The target is ribonuclease S-3 from Pyrus pyrifolia.

Target sequence: YDYFQFTQQYQLAVCNSNRTLCKDPPDKLFTVHGLWPSNMVGPDPSKCPIKNIRKREKLLEHQLEIIWPNVFDRTKNNLFWDKEWMKHGSCGYPTIDNENHYFETVIKMYISKKQNVSRILSKAKIEPDGKKRALLDIENAIRNGADNKKPKLKCQKKGTTTELVEITLCSDKSGEHFIDCPHPFEPISPHYCPTNNIKY

Starting nanobody, numbered sequentially along the chain: EVQLVESGGGVVQPGGSLRLSCAASGFTVSDYLMSWVRQAPGKGPEWVSSIFSFRDAKLYADSVKGRFTISRDNSKNTLYLQMNSLRPEDTALYYCAKELLSLLSTRGYSSQGTLVTVSS

Predicted complex (target, then binder):
Amino acid sequence: YDYFQFTQQYQLAVCNSNRTLCKDPPDKLFTVHGLWPSNMVGPDPSKCPIKNIRKREKLLEHQLEIIWPNVFDRTKNNLFWDKEWMKHGSCGYPTIDNENHYFETVIKMYISKKQNVSRILSKAKIEPDGKKRALLDIENAIRNGADNKKPKLKCQKKGTTTELVEITLCSDKSGEHFIDCPHPFEPISPHYCPTNNIKY
Amino acid sequence: EVQLVESGGGVVQPGGSLRLSCAASGFTVSDYLMSWVRQAPGKGPEWVSSIFSFRDAKLYADSVKGRFTISRDNSKNTLYLQMNSLRPEDTALYYCAKELLSLLSTRGYSSQGTLVTVSS
């Protein structure tokens, strides 16, 4: 893999994207979707051989319930975490050494000032109040918090409304430095964010 | 330099209450995940409670749920633990910690703690 994607999802919008109702009420907050070892060219790695076995600790699971819930159904949190580790985290060796290390790393990233997109947006006075935003305002807020590197934004249409659903921050292979996210959604994609009128 | 200073411990009868304080310097308490950990004599450390930097999300160990309340005062840069309905098994040295992710790590722990003794 060449870099990491750190993707956070806005719970309220996630619950709008599914024909099945969320079993738990969504918060007006970004929480973790995943940390994904990714390639600049070609398909991303998936389901890699596990080098070191160390299961996540119970203390971390308590914290993950807050920062990395299964937005659709909290009773399925462990299934969600198992899938994210097996599919994505397993491919992060050597930067990600084992399962416990994967979840510890993500918790550190999410609680940091620089990588929590809800905190970054709030600092820029962009609050989750349902108002429509310009794309550039959202992008500039994230760039200002992420060493001026471009995020990847995911939007969705619901009727005549376009809403922000995910924000991805990209980092180098060490996980220590922001980079520009290399693969923005194209205008033909249903996830493309328009220049204006993005609900948040 | 990061410093954490606990206070408010003492001797109390079963069913009593105490409020622990953790005064922080060198960083802003509201910016970090903050935790309380306790260690009874001759036992390993036990996580008690945490408060997140966002939305004041709070976590409690099952052994203290409904009895203990974690909070912070940003104007004083201080973390609190309100302990009610105290039991003899709550007797321990109590520490606050910055960004606690493992009980096996001493990083982020205070060096001193504050002693709580619950006895009749």
């Amino acid at each position: 893999y060449d870099y990491f994607q750190f993707t956070q999802q806005y719970q309220l919008a996630v619950c709008n994207s599914n024909r099945t109702l969320c079993k738990d009420p969504p918060d007006k907050l970004f929480t973790v979707h995943g940390l994904w070892p990714s390639n600049m060219v070609g398909p991303d790695p998936s389901k890699c051989p596990i080098k070191n076995i160390r299961k996540r600790e119970k203390l971390l699971e308590h914290q993950l319930e807050i920062i990395w819930p299964n937005v659709f159904d909290r009773t399925k949190n462990n299934l969600f975490w198992d899938k994210e580790w097996m599919k994505h985290g397993s491919c992060g060796y050597p930067t990600i050494d084992n399962e416990n290390h994967y979840f510890e790393t993500v918790i550190k990233m999410y609680i940091s000032k620089k990588q929590n997109v809800s905190r970054i947006l709030s600092k820029a006075k962009i609050e989750p109040d349902g108002k429509k935003r310009a794309l550039l305002d959202i992008e500039n807020a994230i760039r200002n918090g992420a060493d001026n590197k471009k995020p990847k934004l995911k939007c969705q249409k619901k009727g005549t409304t376009t809403e922000l659903v995910e924000i991805t921050l990209c980092s180098d292979k060490s996980g220590e430095h922001f980079i520009d996210c290399p693969h923005p959604f194209e205008p033909i994609s249903p996830h493309y964010c328009p220049t204006n009128n993005i609900k948040y | 330099e990061v410093q954490l200073v606990e206070s408010g411990g003492g001797v109390v009868q079963p069913g009593g209450s105490l409020r622990l304080s953790c005064a922080a310097s060198g960083f802003t308490v509201s910016d970090y995940l903050m935790s309380w950990v306790r260690q009874a004599p001759g036992k390993g450390p036990e996580w008690v409670s945490s408060i997140f930097s966002f939305r004041d999300a709070k976590l409690y160990a099952d052994s203290v749920k409904g009895r203990f309340t974690i909070s912070r005062d940003n104007s004083k840069n201080t973390l609190y633990l309100q302990m009610n309905s105290l039991r003899p098994e709550d007797t321990a040295l109590y520490y606050c910690a910055k960004e606690l992710l493992s009980l096996l790590s001493t990083r982020g722990y205070s060096s001193q703690g504050t002693l709580v003794t619950v006895s009749s």

Nothing here is measured experimentally; all structures and binding effects are computational predictions.

## Round 1: positions 53, 57 and 99

Consider S to D at position 53, A to W at 57 and E to I at 99. In the starting design, the first template, S53 hydrogen-bonds to target R119, while A57 and E99 graze target I66 and I111, respectively. Predicted affinity is greatly lowered, and the template stays. The variant cannot be placed reliably on the target, so no contacts explain the loss or single out a substitution.

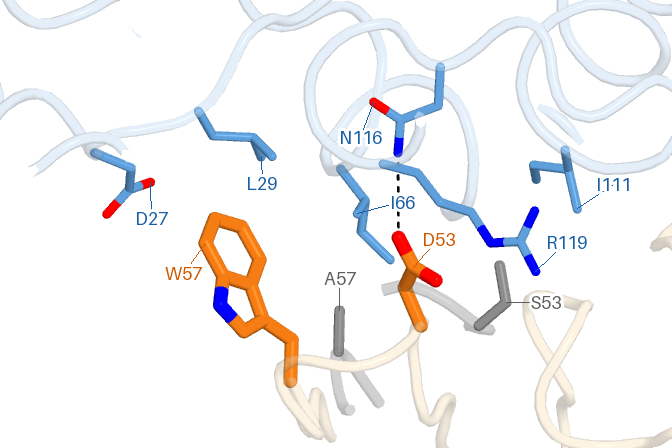
S to D at 53 and A to W at 57 near target I66 and R119, with old side chains gray, new ones orange and target residues blue. Throughout, dashed lines are the polar contacts of just the one model drawn; the description keeps to bonds found in a majority of the models.

## Round 2: position 31

D to L at position 31 replaces a residue that rests against target K113 and forms a salt bridge with it. The predicted outcome for engagement of the target is a loss, so D31 stays. L31 lies against target R119 and hydrogen-bonds to it through the backbone. The pose shifts, and binder F52 loses target Q63 and I67. An acid probably helps locate the binder on this basic patch.

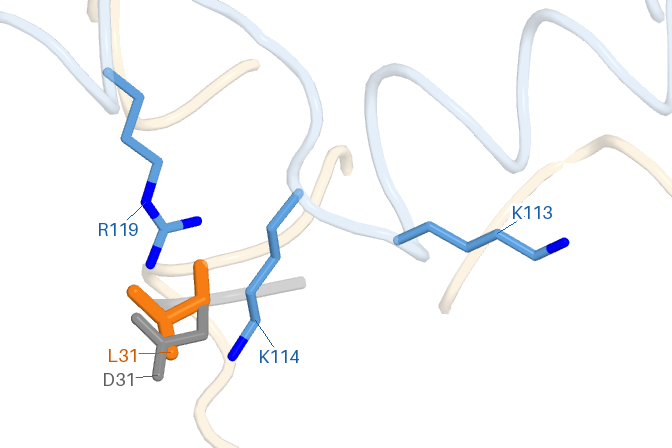
D to L at 31, with target K113, K114 and R119.

## Round 3: positions 101, 104 and 105

The substitutions are L to I at position 101, L to R at 104 and S to R at 105. L101 touches target L60, E104, I107 and K108; the other two have no lasting contact. Given these changes, the variant is expected to surpass the template in binding, and it becomes the new template.

I101 trades target L60 for I111 and adds a backbone hydrogen bond to target Q63. Both arginines form salt bridges with target E104, R104 also pairs with target E57, and binder S102 hydrogen-bonds to target E104. Charge pairing and the fit of the β-branched isoleucine may both help, but their shares are not separated.

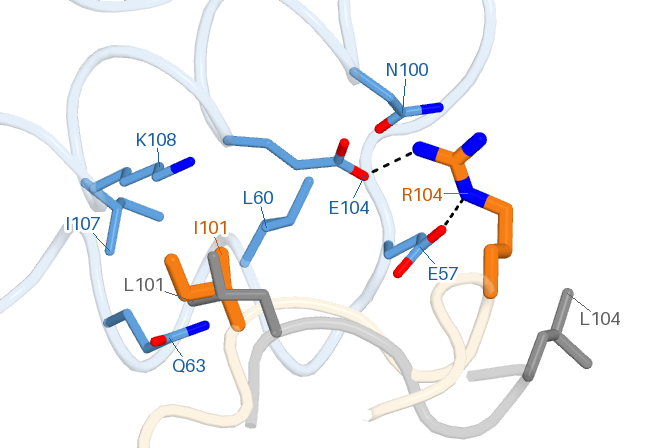
L to I at 101 and L to R at 104, with target E57, Q63, E104 and I107.

## Round 4: position 103

Binder L103 only brushes target E57 and L59. Against the template, L to M at position 103 is predicted to make a better binder, and it is carried forward. M103 settles against target L59 and makes a backbone hydrogen bond to target E57. The flexible, unbranched side chain may help the loop seat in this template.

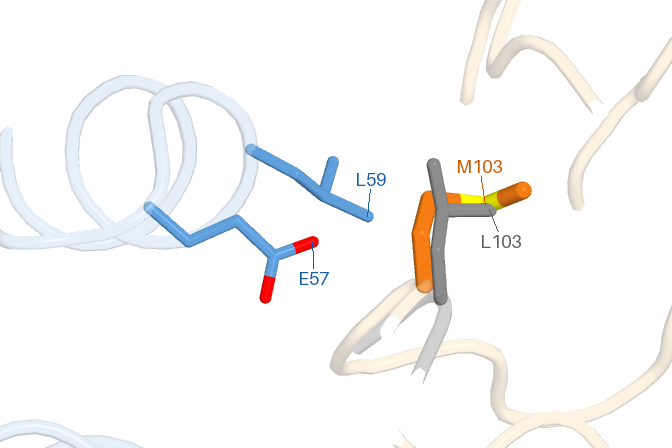
L to M at 103, with target E57 and L59.

## Round 5: positions 101 and 105

This round makes I to L at position 101 and R to G at 105. I101 has its backbone bond to target Q63 and touches target E104, I107, K108 and I111; R105 pairs with target E104. Note on the pair: it sharply weakens predicted affinity and is dropped.

L101 keeps only target E104 and K108, G105 holds no contact, and binder S102 loses target E104. Thinner hydrophobic packing, perhaps with a loop loosened by glycine, could account for the loss.

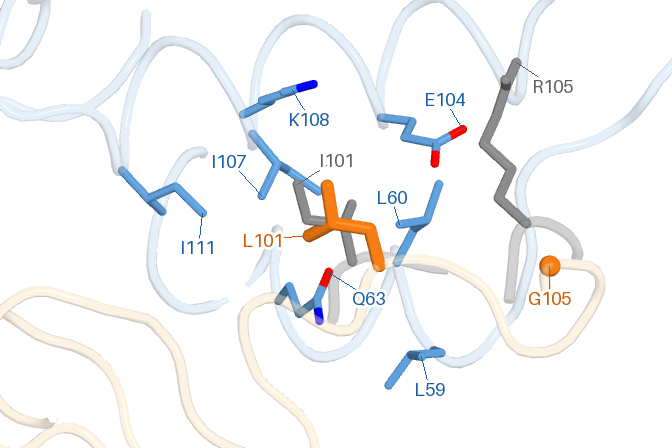
I to L at 101 and R to G at 105, with target Q63, E104, I107 and I111.

## Round 6: positions 54, 101 and 105

Binder F54 lies against target L29, I66, I67 and Y110, I101 against the target helix spanning E104 to I111, and R105 against target E104. If F to W at position 54, I to L at 101 and R to L at 105 are made, modelled binding is probably poorer, though the call is uncertain. The template stays.

W54 moves to target I111 and R119, L101 touches only target E104 and I107, and L105 finds no partner. Binder R55 also loses its salt bridge with target D27. Any cost could arise in either loop.

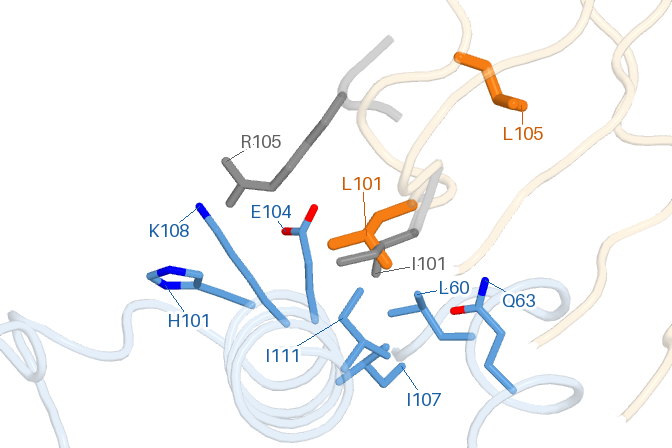
I to L at 101 and R to L at 105, with target E104, I107, K108 and I111.

## Round 7: positions 101 and 103

Consider I to F at position 101, which sits between target Q63 and the helix bearing I107, and M to T at 103, which contacts target E57 and L59. Computed affinity is slightly lowered, and neither is kept. F101 retains the helix contacts and adds target L60, while binder L100 takes over the backbone bond to Q63. T103 only skims its two target neighbours, so its shorter reach is a plausible cause, though it is not tested alone.

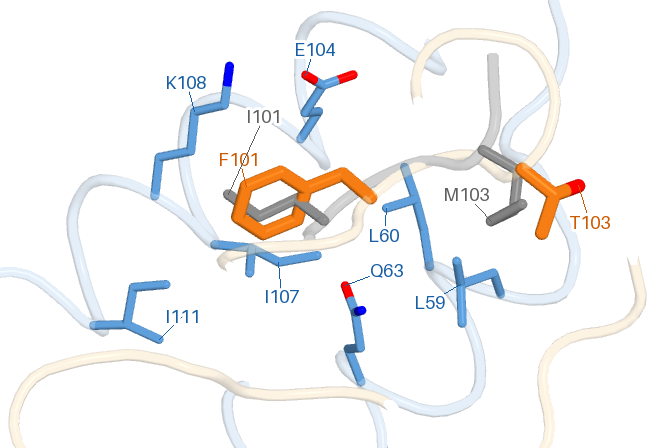
I to F at 101 and M to T at 103, with target L59, L60, I107 and I111.

## Round 8: position 29

V to F at position 29 enlarges a residue with no stable target contact. The predicted outcome for engagement is essentially no change, and V29 stays. F29 is also out of contact. Binder D31 exchanges its salt bridge to target K113 for a backbone hydrogen bond to target K114, suggesting that this particular bridge is replaceable.

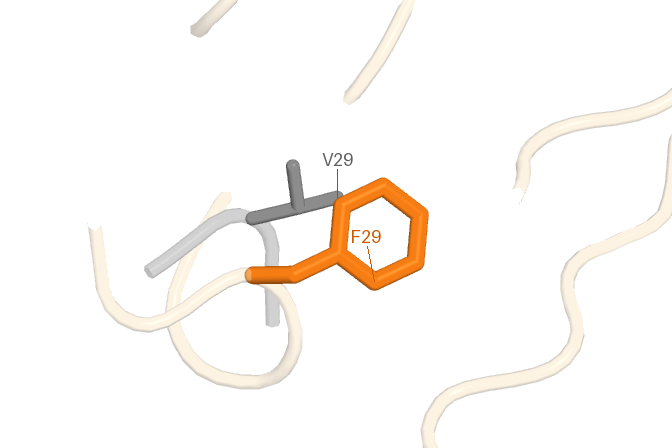
V to F at 29, with no target residue close enough to draw.

## Round 9: positions 101 and 105

I to Y at position 101 alters the residue lying against target I107 and I111, and R to N at 105 replaces a salt-bridge partner of target E104. Given both, the variant is expected to roughly equal the template in binding, and it is not adopted. Y101 touches target L60, E104, I107 and K108, while N105 has no regular partner. Binder L100 again supplies the backbone bond to target Q63. The site apparently has room for a large ring.

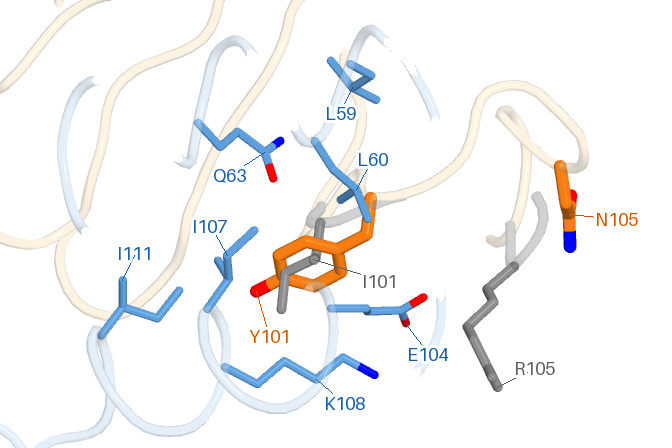
I to Y at 101 and R to N at 105, with target L60, E104, I107 and K108.

## Round 10: position 108

Binder G108 has no persistent contact with the target. Against the template, G to D at position 108 is predicted to leave binding about unchanged, and glycine is retained. D108 makes no contact either, so the added charge probably lies too far away to matter.

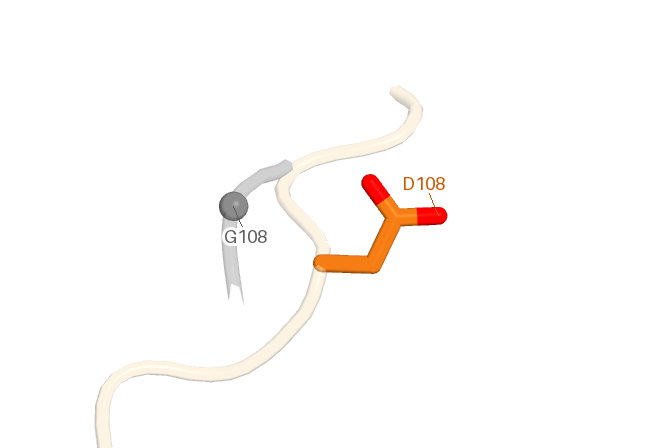
G to D at 108, with the old binder laid onto the new pose and no target residue close enough to draw.

## Round 11: position 105

Binder R105 leans on target E104 in a salt bridge. Note on R to S at position 105: it leaves predicted affinity about as is, and the template stays. S105 does not engage the target, and binder S102 loses its hydrogen bond to E104, but binder R104 gains contacts with target E57 and the backbone of target K55. The bridge from 105 appears dispensable, possibly because the neighbouring arginine compensates.

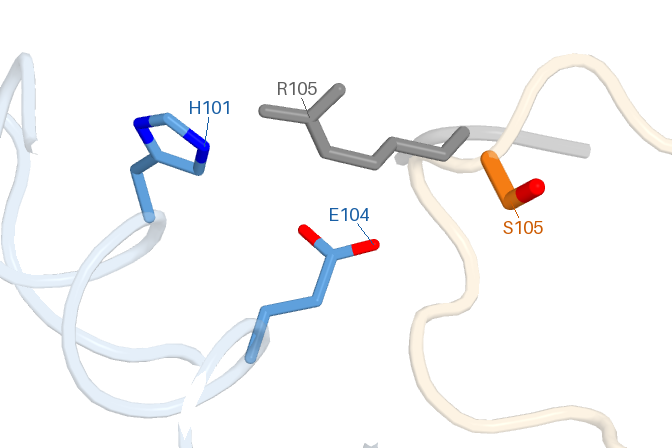
R to S at 105, with target H101 and E104.

## Round 12: positions 55, 101 and 104

Binder R55 pairs with target D27 and touches target L29, I101 contacts target Q63 and the helix bearing I107, and R104 sits near the like charge of target R54. If R to Y at position 55, I to H at 101 and R to H at 104 are made, modelled binding is likely to be far poorer. None is kept.

The pose shifts. Y55 touches target L29 and I66 and hydrogen-bonds to the I66 backbone, but the D27 bridge is gone. Binder H101 retains only target K108, and H104 has no steady partner. Polar histidine may suit the site of 101 poorly, although the substitutions cannot be disentangled.

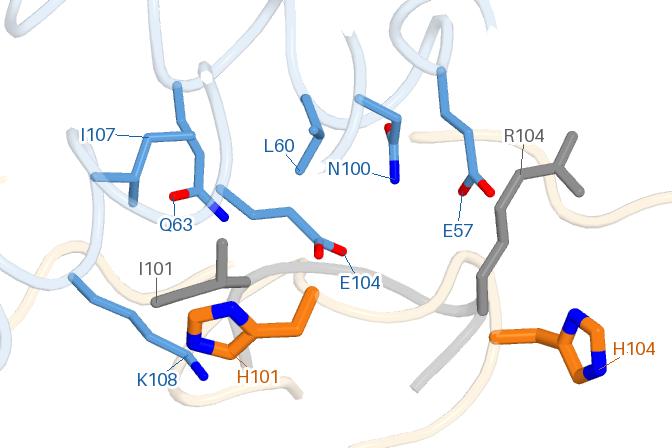
I to H at 101 and R to H at 104, with target E57, E104, I107 and K108.

## Round 13: positions 100, 104 and 105

Consider L to T at position 100, R to Y at 104 and R to N at 105. L100 rests on target L59, R104 is near target R54, and R105 pairs with target E104. Relative to the template, predicted affinity is greatly lowered, and the variant is discarded.

T100 merely grazes target Q63, and N105 is unengaged. Y104 hydrogen-bonds to target R54 and E57, yet binder W47 loses target H62. Since N105 is tolerated in round 9, suspicion falls on losing the hydrophobic L100 or removing both arginines at once.

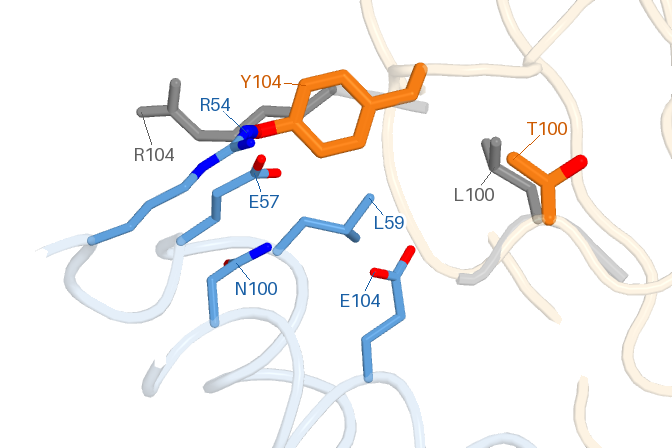
L to T at 100 and R to Y at 104, with target R54, E57 and L59.

## Round 14: position 104

R to H at position 104 replaces the arginine near target R54, this time alone. The computed outcome for engagement is no real change, so R104 stays. H104 has only glancing contact with target R54 and E57, and binder R105 now approaches R54. Either arginine seems expendable while the other remains, and this histidine alone is unlikely to explain round 12.

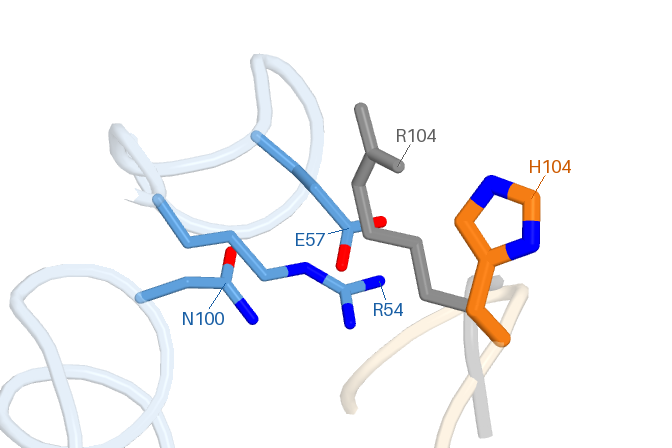
R to H at 104, with target R54, E57 and N100.

## Round 15: positions 103 and 106

The substitutions are M to L at position 103, which contacts target E57 and L59, and T to L at 106, which has no lasting contact. Given these, the variant is expected to about match the template in binding, and the template stays. L103 keeps the backbone bond to E57 without resting on L59, and L106 is unengaged. That bond, absent for leucine before round 4, may matter more here than methionine itself, although round 14 loses it without evident cost.

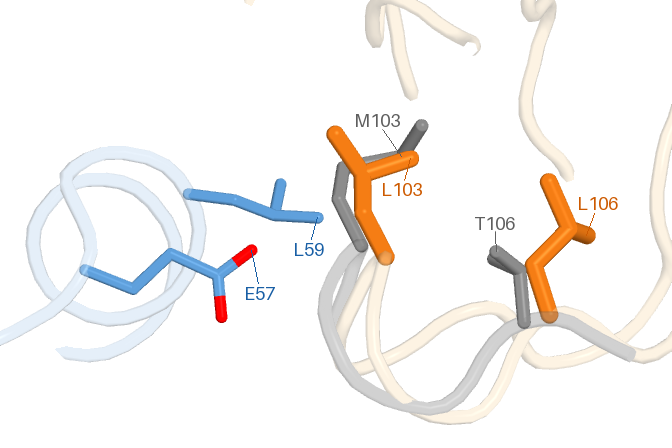
M to L at 103 and T to L at 106, with target E57 and L59.

## Round 16: positions 53 and 106

Binder S53 hydrogen-bonds to target R119, while T106 has no stable partner. Against the template, S to P at position 53 with T to W at 106 is predicted to make a slightly better binder, and both are carried forward. P53 rests against R119 without the hydrogen bond, W106 makes no steady contact, and binder F54 loses target I66 and I67. The contacts do not explain the gain. Proline may stiffen its loop, but neither substitution is tested alone.

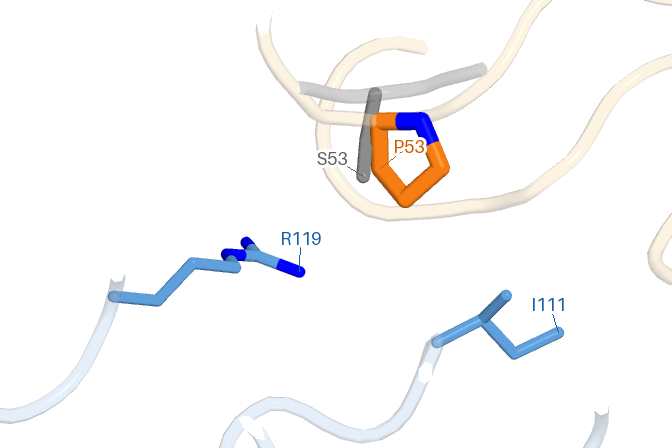
S to P at 53, with target I111 and R119.

## Round 17: positions 29 and 58

V to F at position 29 and K to T at 58 alter two residues without persistent target contacts. Note on the pair: it leaves predicted affinity about as is and is not adopted. Neither new residue engages the target. Binder D31 moves its salt bridge from target K113 to K114, and binder R55 loses its bridge to target D27, suggesting some latitude in these charge pairs.

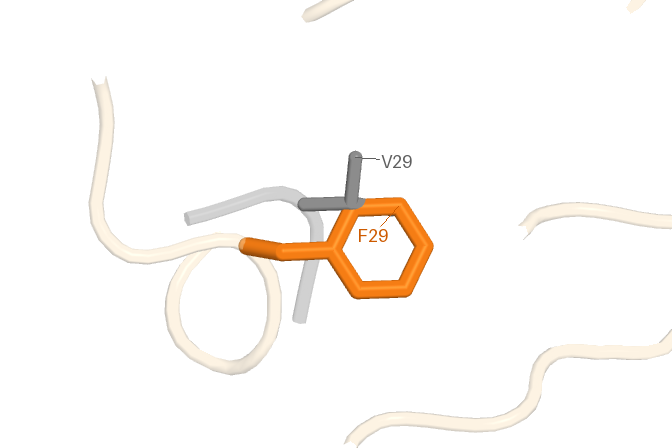
V to F at 29, with no target residue near enough to show.

## The final design

The best design is the round 16 template, predicted to bind far better than the start. It carries S to P at position 53, L to I at 101, L to M at 103, L to R at 104, S to R at 105 and T to W at 106, and its interface is modelled with confidence.

Final sequence: EVQLVESGGGVVQPGGSLRLSCAASGFTVSDYLMSWVRQAPGKGPEWVSSIFPFRDAKLYADSVKGRFTISRDNSKNTLYLQMNSLRPEDTALYYCAKELISMRRWRGYSSQGTLVTVSS

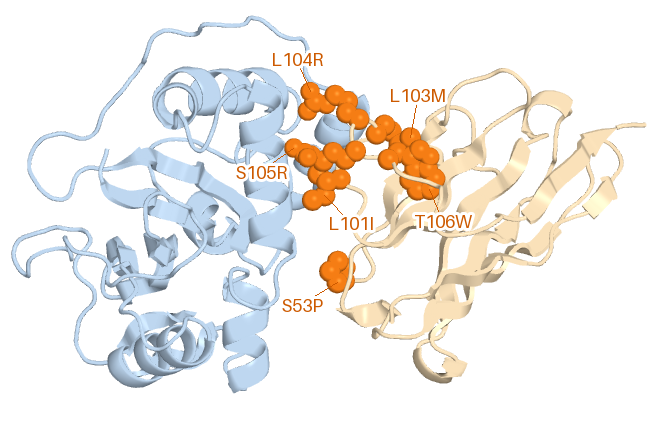
The final complex, with the target pale blue, the binder pale orange and side chains that differ from the start as orange spheres.

The predictions favor a hydrophobic centre laid across the target's helices. Binder W47, F52 and L59 together cover target L59, H62, Q63, I66 and I67, while binder L33, P53 and F54 meet target I111, R119 and Y110. At binder position 101 they favor a side chain that packs broadly around target I107. Isoleucine does so, and tyrosine and phenylalanine appear to fit. At 103 they favor methionine beside target E57 and L59, with leucine comparable in one setting.

Around this centre, the predictions favor complementary charge: an acid at binder position 31 facing target K113 or K114, and probably at least one arginine at 104 or 105 facing target E57 and E104. The substitutions tried at binder positions 29, 58 and 108 offer no predicted gain. Leucine at 31 is disfavored. So are the combinations that put a small polar residue at 100, histidine at 101, leucine at 101 with glycine at 105, or aspartate at 53 with tryptophan at 57 and isoleucine at 99, although no one substitution in those combinations can take the blame.